User: The target is a host attachment protein from Pseudomonadota: MSMTWIVVANARHARIFAHSGPNKALELVQEHALSVEEQVIQESGGRASPKHKEPDRLAARGFAHRVARGLCHARTRGDFKRAILVAPPAFMGLLNAELDPPTASLVSDRLDKDYTRAETHKLRQHLGQCLCV
The starting binder is: SSDAAENLYALAAFFLDDDDDSPEAREVLRRIRALIREAAAAGKSEENIFIYVIMAIIEFRRRARRRRRRRRRQ

Predicted starting complex, target first:
Amino acid sequence: MSMTWIVVANARHARIFAHSGPNKALELVQEHALSVEEQVIQESGGRASPKHKEPDRLAARGFAHRVARGLCHARTRGDFKRAILVAPPAFMGLLNAELDPPTASLVSDRLDKDYTRAETHKLRQHLGQCLCV
Amino acid sequence: SSDAAENLYALAAFFLDDDDDSPEAREVLRRIRALIREAAAAGKSEENIFIYVIMAIIEFRRRARRRRRRRRRQ
Repeated sequence: MSMTWIVVANARHARIFAHSGPNKALELVQEHALSVEEQVIQESGGRASPKHKEPDRLAARGFAHRVARGLCHARTRGDFKRAILVAPPAFMGLLNAELDPPTASLVSDRLDKDYTRAETHKLRQHLGQCLCV
Repeated sequence: SSDAAENLYALAAFFLDDDDDSPEAREVLRRIRALIREAAAAGKSEENIFIYVIMAIIEFRRRARRRRRRRRRQ
């Protein structure tokens, strides 16, 4: 019986689920989110810093660091043997950059679909609902 | 709810878009629809169903990558 963790994340929110088998209960084991202040800034399009992609990117990088630290700590405790990452391509890149090599070696699969290439405002809305619920 | 199930099915179709019309992609989508219905009837949460869908998508993408490597070698 292997313990697989599934990370479902974007730059604003991450949920991590533990899966030990198809007939076993799926457990939410970690949840991360930007602070309310950070969410307001990101949603407003950087009103306080209207010309900056760097503040948005810095917030996303810091968030990716927190998610990666959560995975690293769980790895050192032996909580999972395999990880699957599900995230938009830009955030996937940030996550990969923040993972330490032992934790990265446990990532067996990445699903990093570019949501902007589809007819997609509807699907992006649905995906956001799934990740945020 | 039935809206959540439709959203999960649409998400699966989006992630399988590189072979949406192939017989293999249609088969995987049929399996995902059946999986959603069976799990919902069994009372499983939307989060459980979502993760099972994600795992099915990953298996299909692994098989699709193997098929593309074979075609390039020929």
How does it sit?

Expert: All structures and binding outcomes here are computed predictions, not measurements. Binder helix 3 lies across the target's strands, with I51, I54 and I58 against a greasy patch of target I6, F17, I84 and V86. Binder E47 and R62 form salt bridges with target R15 and D109. On binder helix 1, N7, L11, F14 and F15 meet the target between L111 and L127.

User: Is the M55P+R62Y variant an improvement over the starting binder?

Expert: No, it's a predicted step backward, so the start remains the running best. Originally, binder M55 touches target H19 and binder R62 pairs with target D109; the variant has no reliable pose. Proline may disrupt helix 3, and tyrosine cannot form that salt bridge.

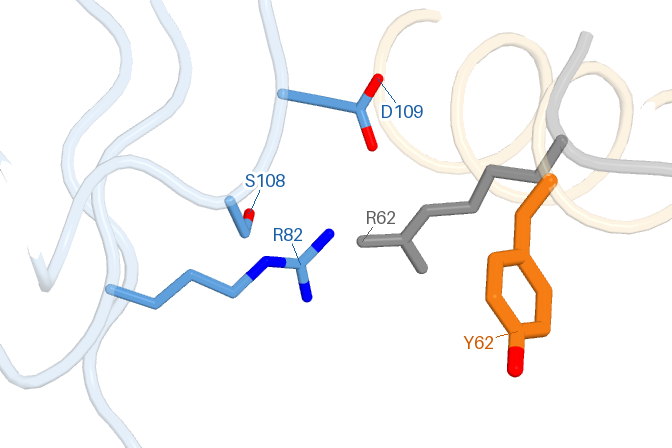
R62Y near target R82, S108 and D109, with the old side chain gray, the new one orange and target residues blue. In every panel, a dashed line is a polar contact in that particular model; some don't hold up in repeat predictions, and the text doesn't count them.

User: A10E+M55L: keep or toss, binding-wise?

Expert: Keep both; predicted binding improves. Binder L55 still meets target H19, and E10, like the alanine, only grazes target L123. Binder Y52 gains contact with target L26, and R62 a hydrogen bond to target S108. Leucine may seat helix 3 better, though neither substitution is isolated.

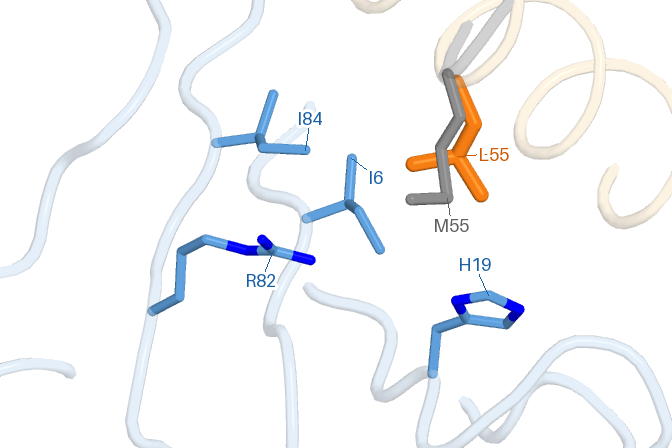
M55L with target I6, H19, R82 and I84.

User: Does the binder bind the target better with L8R+L55K?

Expert: No, it's predicted to bind far worse. Binder L8 and L55 rest against target H126 and H19 in the running best, but the variant finds no dependable placement. Putting positive charges at these packing sites is plausibly costly.

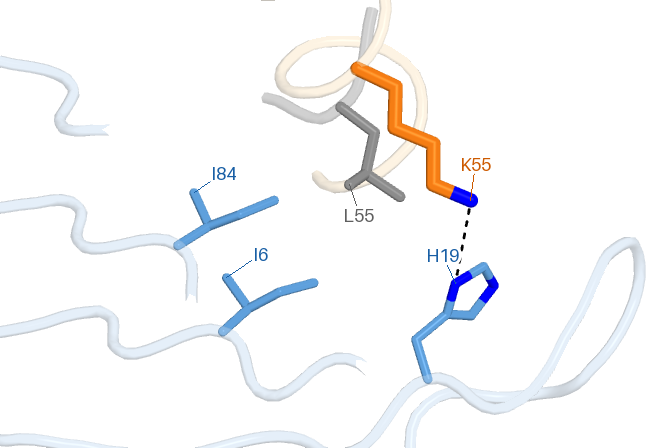
L55K with target I6, H19 and I84.

User: Is A13R+F14I an improvement over the running best?

Expert: Yes, a predicted improvement, and both carry forward. Binder position 13 has no stable target contact either way. Binder F14 lies against target K113, D114, Y115 and L123, whereas isoleucine only brushes K113, T120 and L123. Binder N7 gains target L123, but the contacts don't clearly explain the improvement.

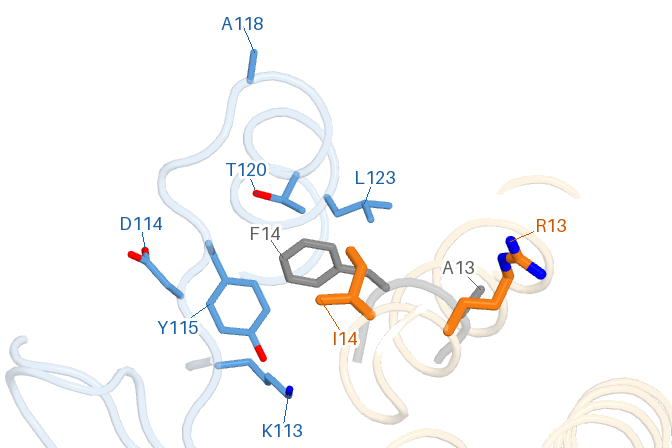
F14I and A13R with target K113, D114, Y115 and L123.

User: F15L+F50H: keep or toss?

Expert: Toss; predicted binding worsens sharply, and no convincing pose emerges. In the running best, binder F15 covers target V86, L111, K113 and Y115, while binder F50 meets target V8, L131 and V133. Polar histidine may suit those greasy partners poorly, though either substitution could contribute.

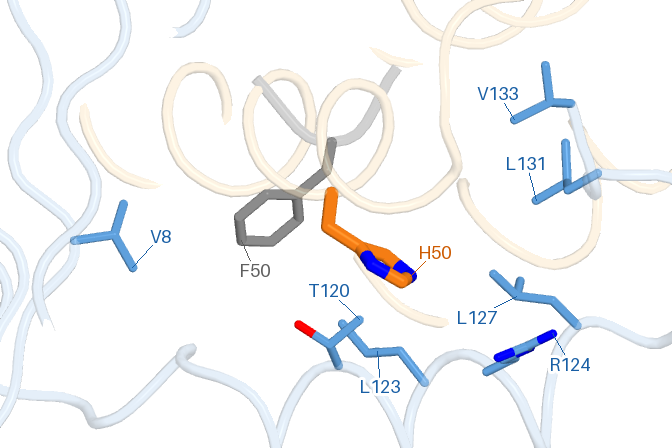
F50H with target V8, L127, L131 and V133.

User: Does it bind better with N7V+I58V?

Expert: Yes, better in the prediction, so both stay. Binder position 7, on helix 1, extends its contacts from target L123 to K122 and L127, a largely nonpolar surface that should suit valine. Binder V58 retains target I84 and D109 and adds L111, perhaps letting helix 3 settle closer.

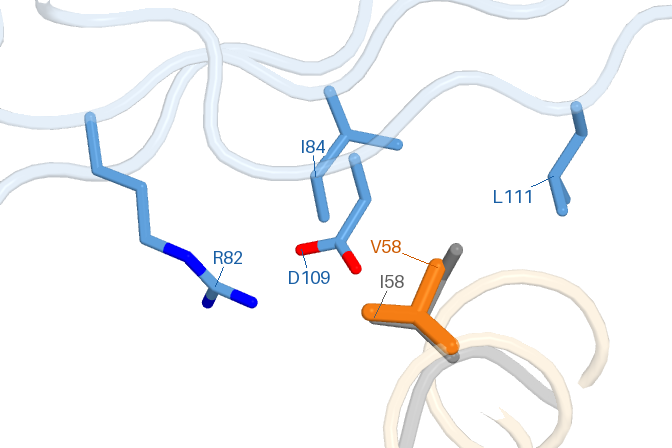
I58V with target I84, D109 and L111.

User: Does F15L+V58L improve on the running best?

Expert: No, it's a large predicted step backward. Binder L15 retains target K113 and Y115 but loses V86 and L111, and binder F50 loses target V8. Binder L58 has the same partners as valine, though its different shape may fit them less well.

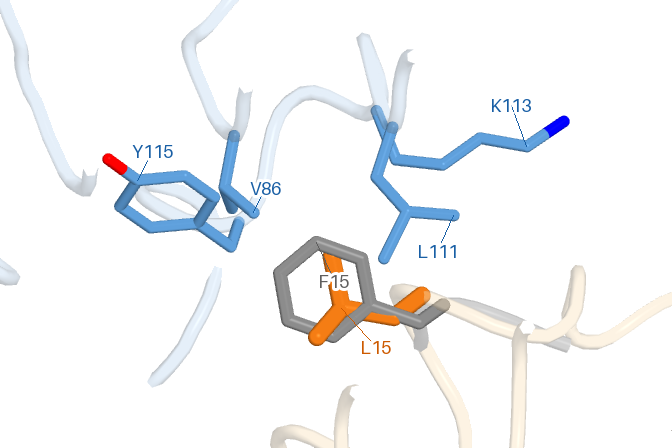
F15L with target V86, L111, K113 and Y115.

User: Keep or toss I51Y+I57Y?

Expert: Toss; modelled binding is much worse. Binder Y51 adds target V8 and a hydrogen bond to target R15's backbone, and Y57 still meets target L111. However, binder I54 and R61 both lose L111, suggesting that the bulky rings displace helix 3.

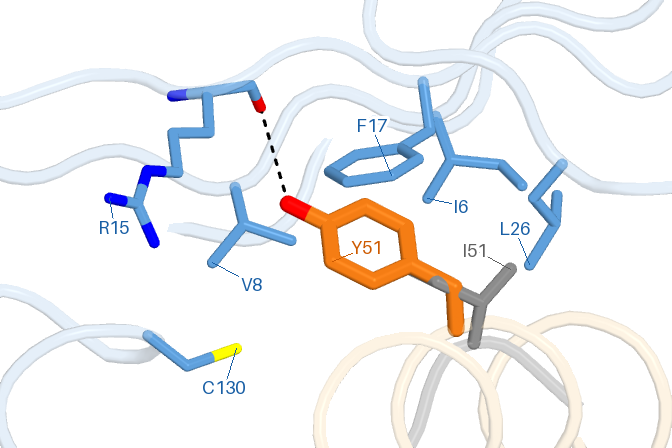
I51Y with target I6, V8, R15, F17 and L26.

User: Does it bind better with L11I+L55I?

Expert: No, predicted binding is about the same, so neither is kept. Binder I55 preserves the contact with target H19. Binder L11 nestles against target Y115, L123 and L131, while isoleucine only skims that area, so close packing there seems dispensable.

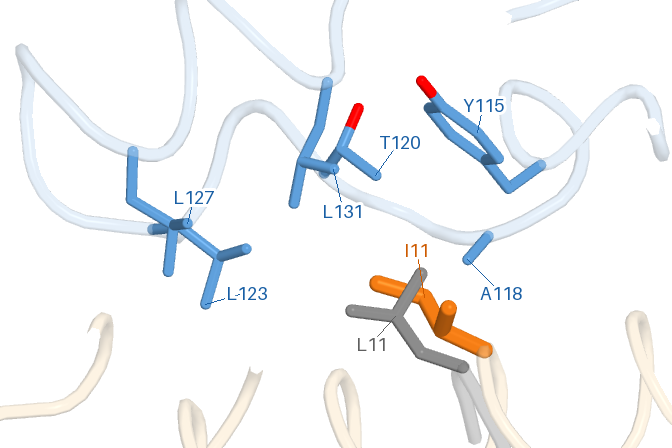
L11I with target Y115, A118, L123 and L131.

User: Is V7S+F15D an improvement?

Expert: No, it's a big step backward in the model. Binder S7 gives up most of valine's packing. Binder D15 forms a salt bridge with target K113 but loses V86, L111 and Y115, and binder I14 loses Y115 too. The charge pair apparently cannot repay the lost nonpolar contact.

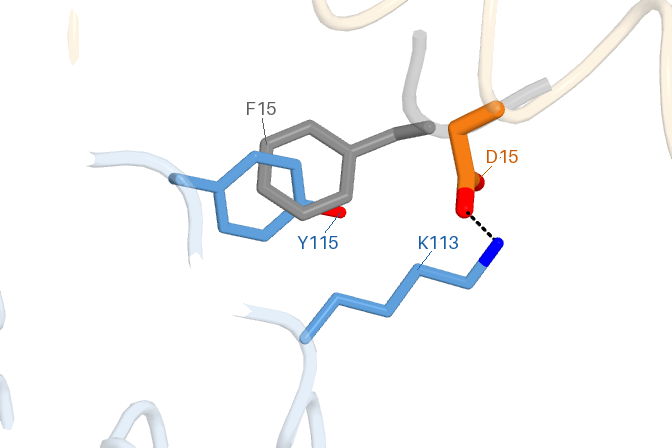
F15D with target K113 and Y115, the old binder laid onto the new pose.

User: L11V+F15S: keep or toss?

Expert: Either; predicted binding is essentially unaffected, and the running best stands. Binder V11 retains only target Y115, and S15 trades phenylalanine's broad packing for a hydrogen bond to that tyrosine. New contacts, including binder E10 with target A118, may compensate. Position 15 evidently can do without a ring.

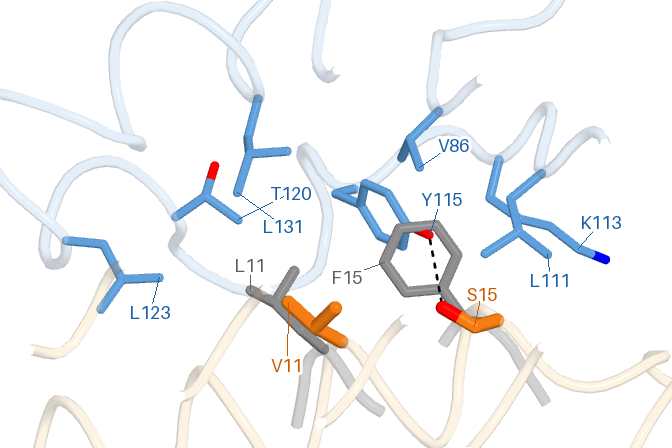
F15S and L11V with target V86, L111, Y115 and L123.

User: Does it bind better with I14V+R61L?

Expert: No, the prediction is worse. Binder position 14 shifts from target Y115 to K113, and L61 scarcely reaches target L111, which arginine's long chain lies against. Both side chains are shorter, so lost reach is a plausible cause.

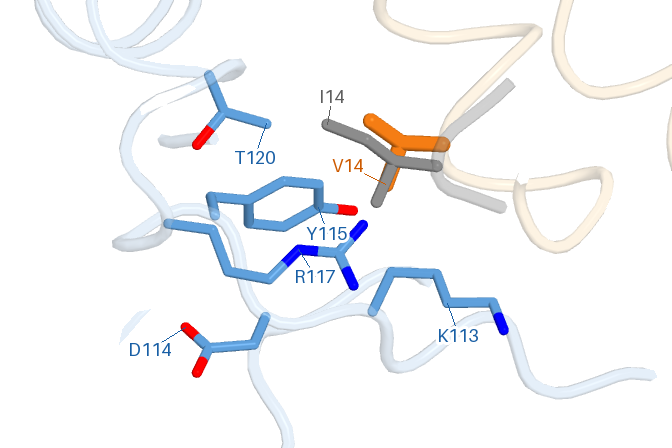
I14V with target K113, D114 and Y115.

User: Is L11K+F15L an improvement over the running best?

Expert: Yes, a predicted improvement, and both carry forward. Binder K11 retains target Y115 but releases L123 and L131; binder L15 retains K113 and Y115 but releases V86 and L111. Binder E10 and I14 gain target A118 and R117, so helix 1 may settle differently. F15L's earlier setbacks may therefore reflect its partners, F50H and V58L.

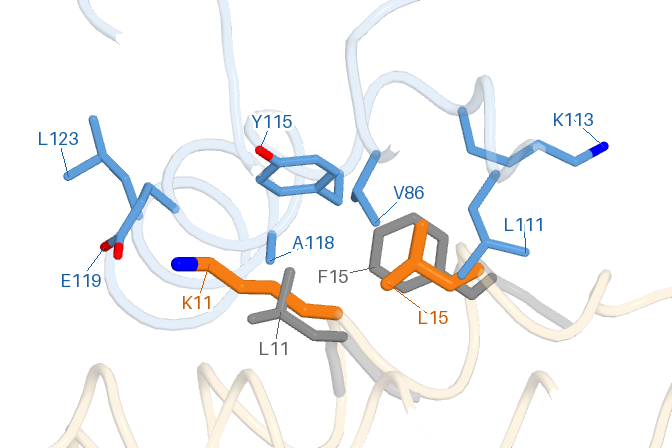
F15L and L11K with target L111, K113, Y115 and L123.

User: N48E+I57V: keep or toss?

Expert: Either; computed binding is about level, so the running best stays. Binder position 48 still touches target L26, and position 57 target L111. Neither contact seems sensitive to these swaps.

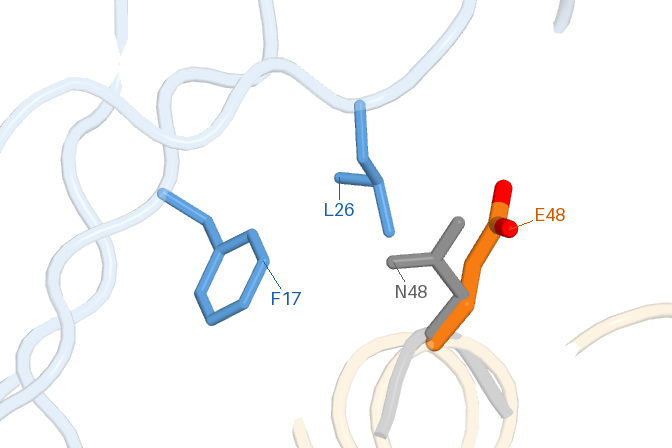
N48E with target F17 and L26.

User: Does it bind better with N48E+I51A?

Expert: No, about the same in the prediction, and neither is adopted. Binder E48 still meets target L26, while A51 retains target F17 but loses I6 and L26. A new hydrogen bond from binder Y52 to target L26's backbone may offset that.

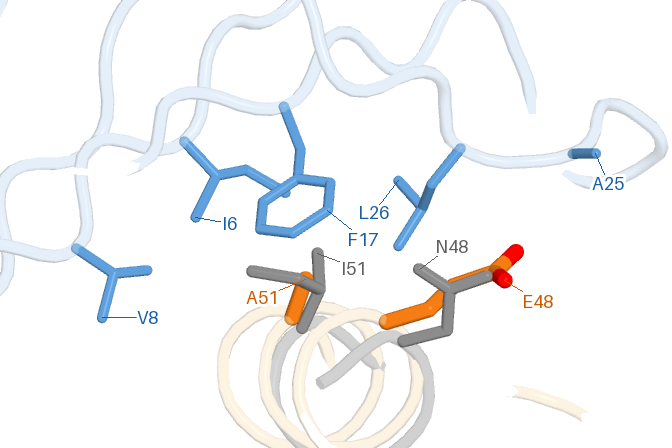
I51A and N48E with target I6, F17 and L26.

User: Is S22T+R73G an improvement?

Expert: No, it's predicted to be on par, and is not kept. Binder position 22, in a loop, and 73, at the end of helix 3, make no lasting target contact before or after.

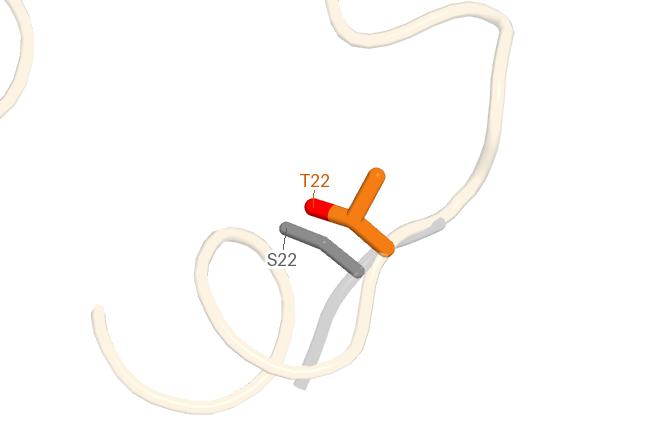
S22T, with no target residue close enough to draw.

User: Which design is best overall?

Expert: The one carrying N7V+A10E+L11K+A13R+F14I+F15L+M55L+I58V, with a confidently modelled interface and far better predicted binding than the start: SSDAAEVLYEKARILLDDDDDSPEAREVLRRIRALIREAAAAGKSEENIFIYVILAIVEFRRRARRRRRRRRRQ

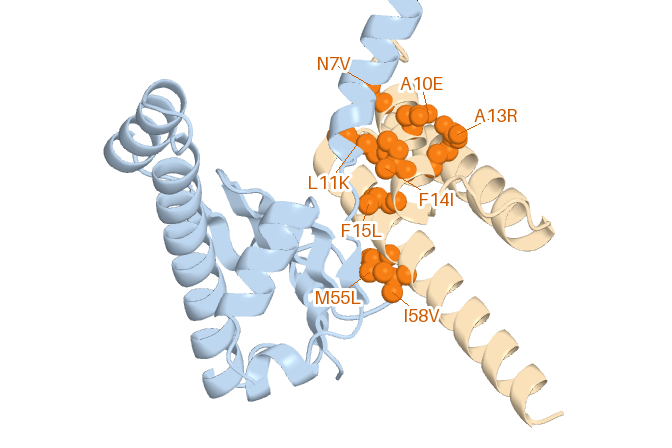
The final complex, target pale blue and binder pale orange, with side chains that differ from the start as orange spheres.

User: What does this target want from a binder?

Expert: The predictions favor a helix laying modest nonpolar side chains across the target's strands: binder I51, I54, L55, I57 and V58 against target I6, F17, H19, I84, V86 and L111. Smaller residues are tolerated at 51 and 57. Around that patch, binder E47 pairs with target R15, R62 and R65 pair with target D109, and R61 reaches target L111.

Target Y115 gathers binder K11, I14, L15 and F50. The predictions favor aliphatic residues at binder positions 7, 14 and 15, while 11 accepts several kinds of side chain.

They disfavor variants with proline or lysine at 55, tyrosines at 51 and 57, histidine at 50, leucine at 58, aspartate at 15, or shortened side chains at 14 and 61. Because the substitutions come in pairs, each individual preference remains an inference.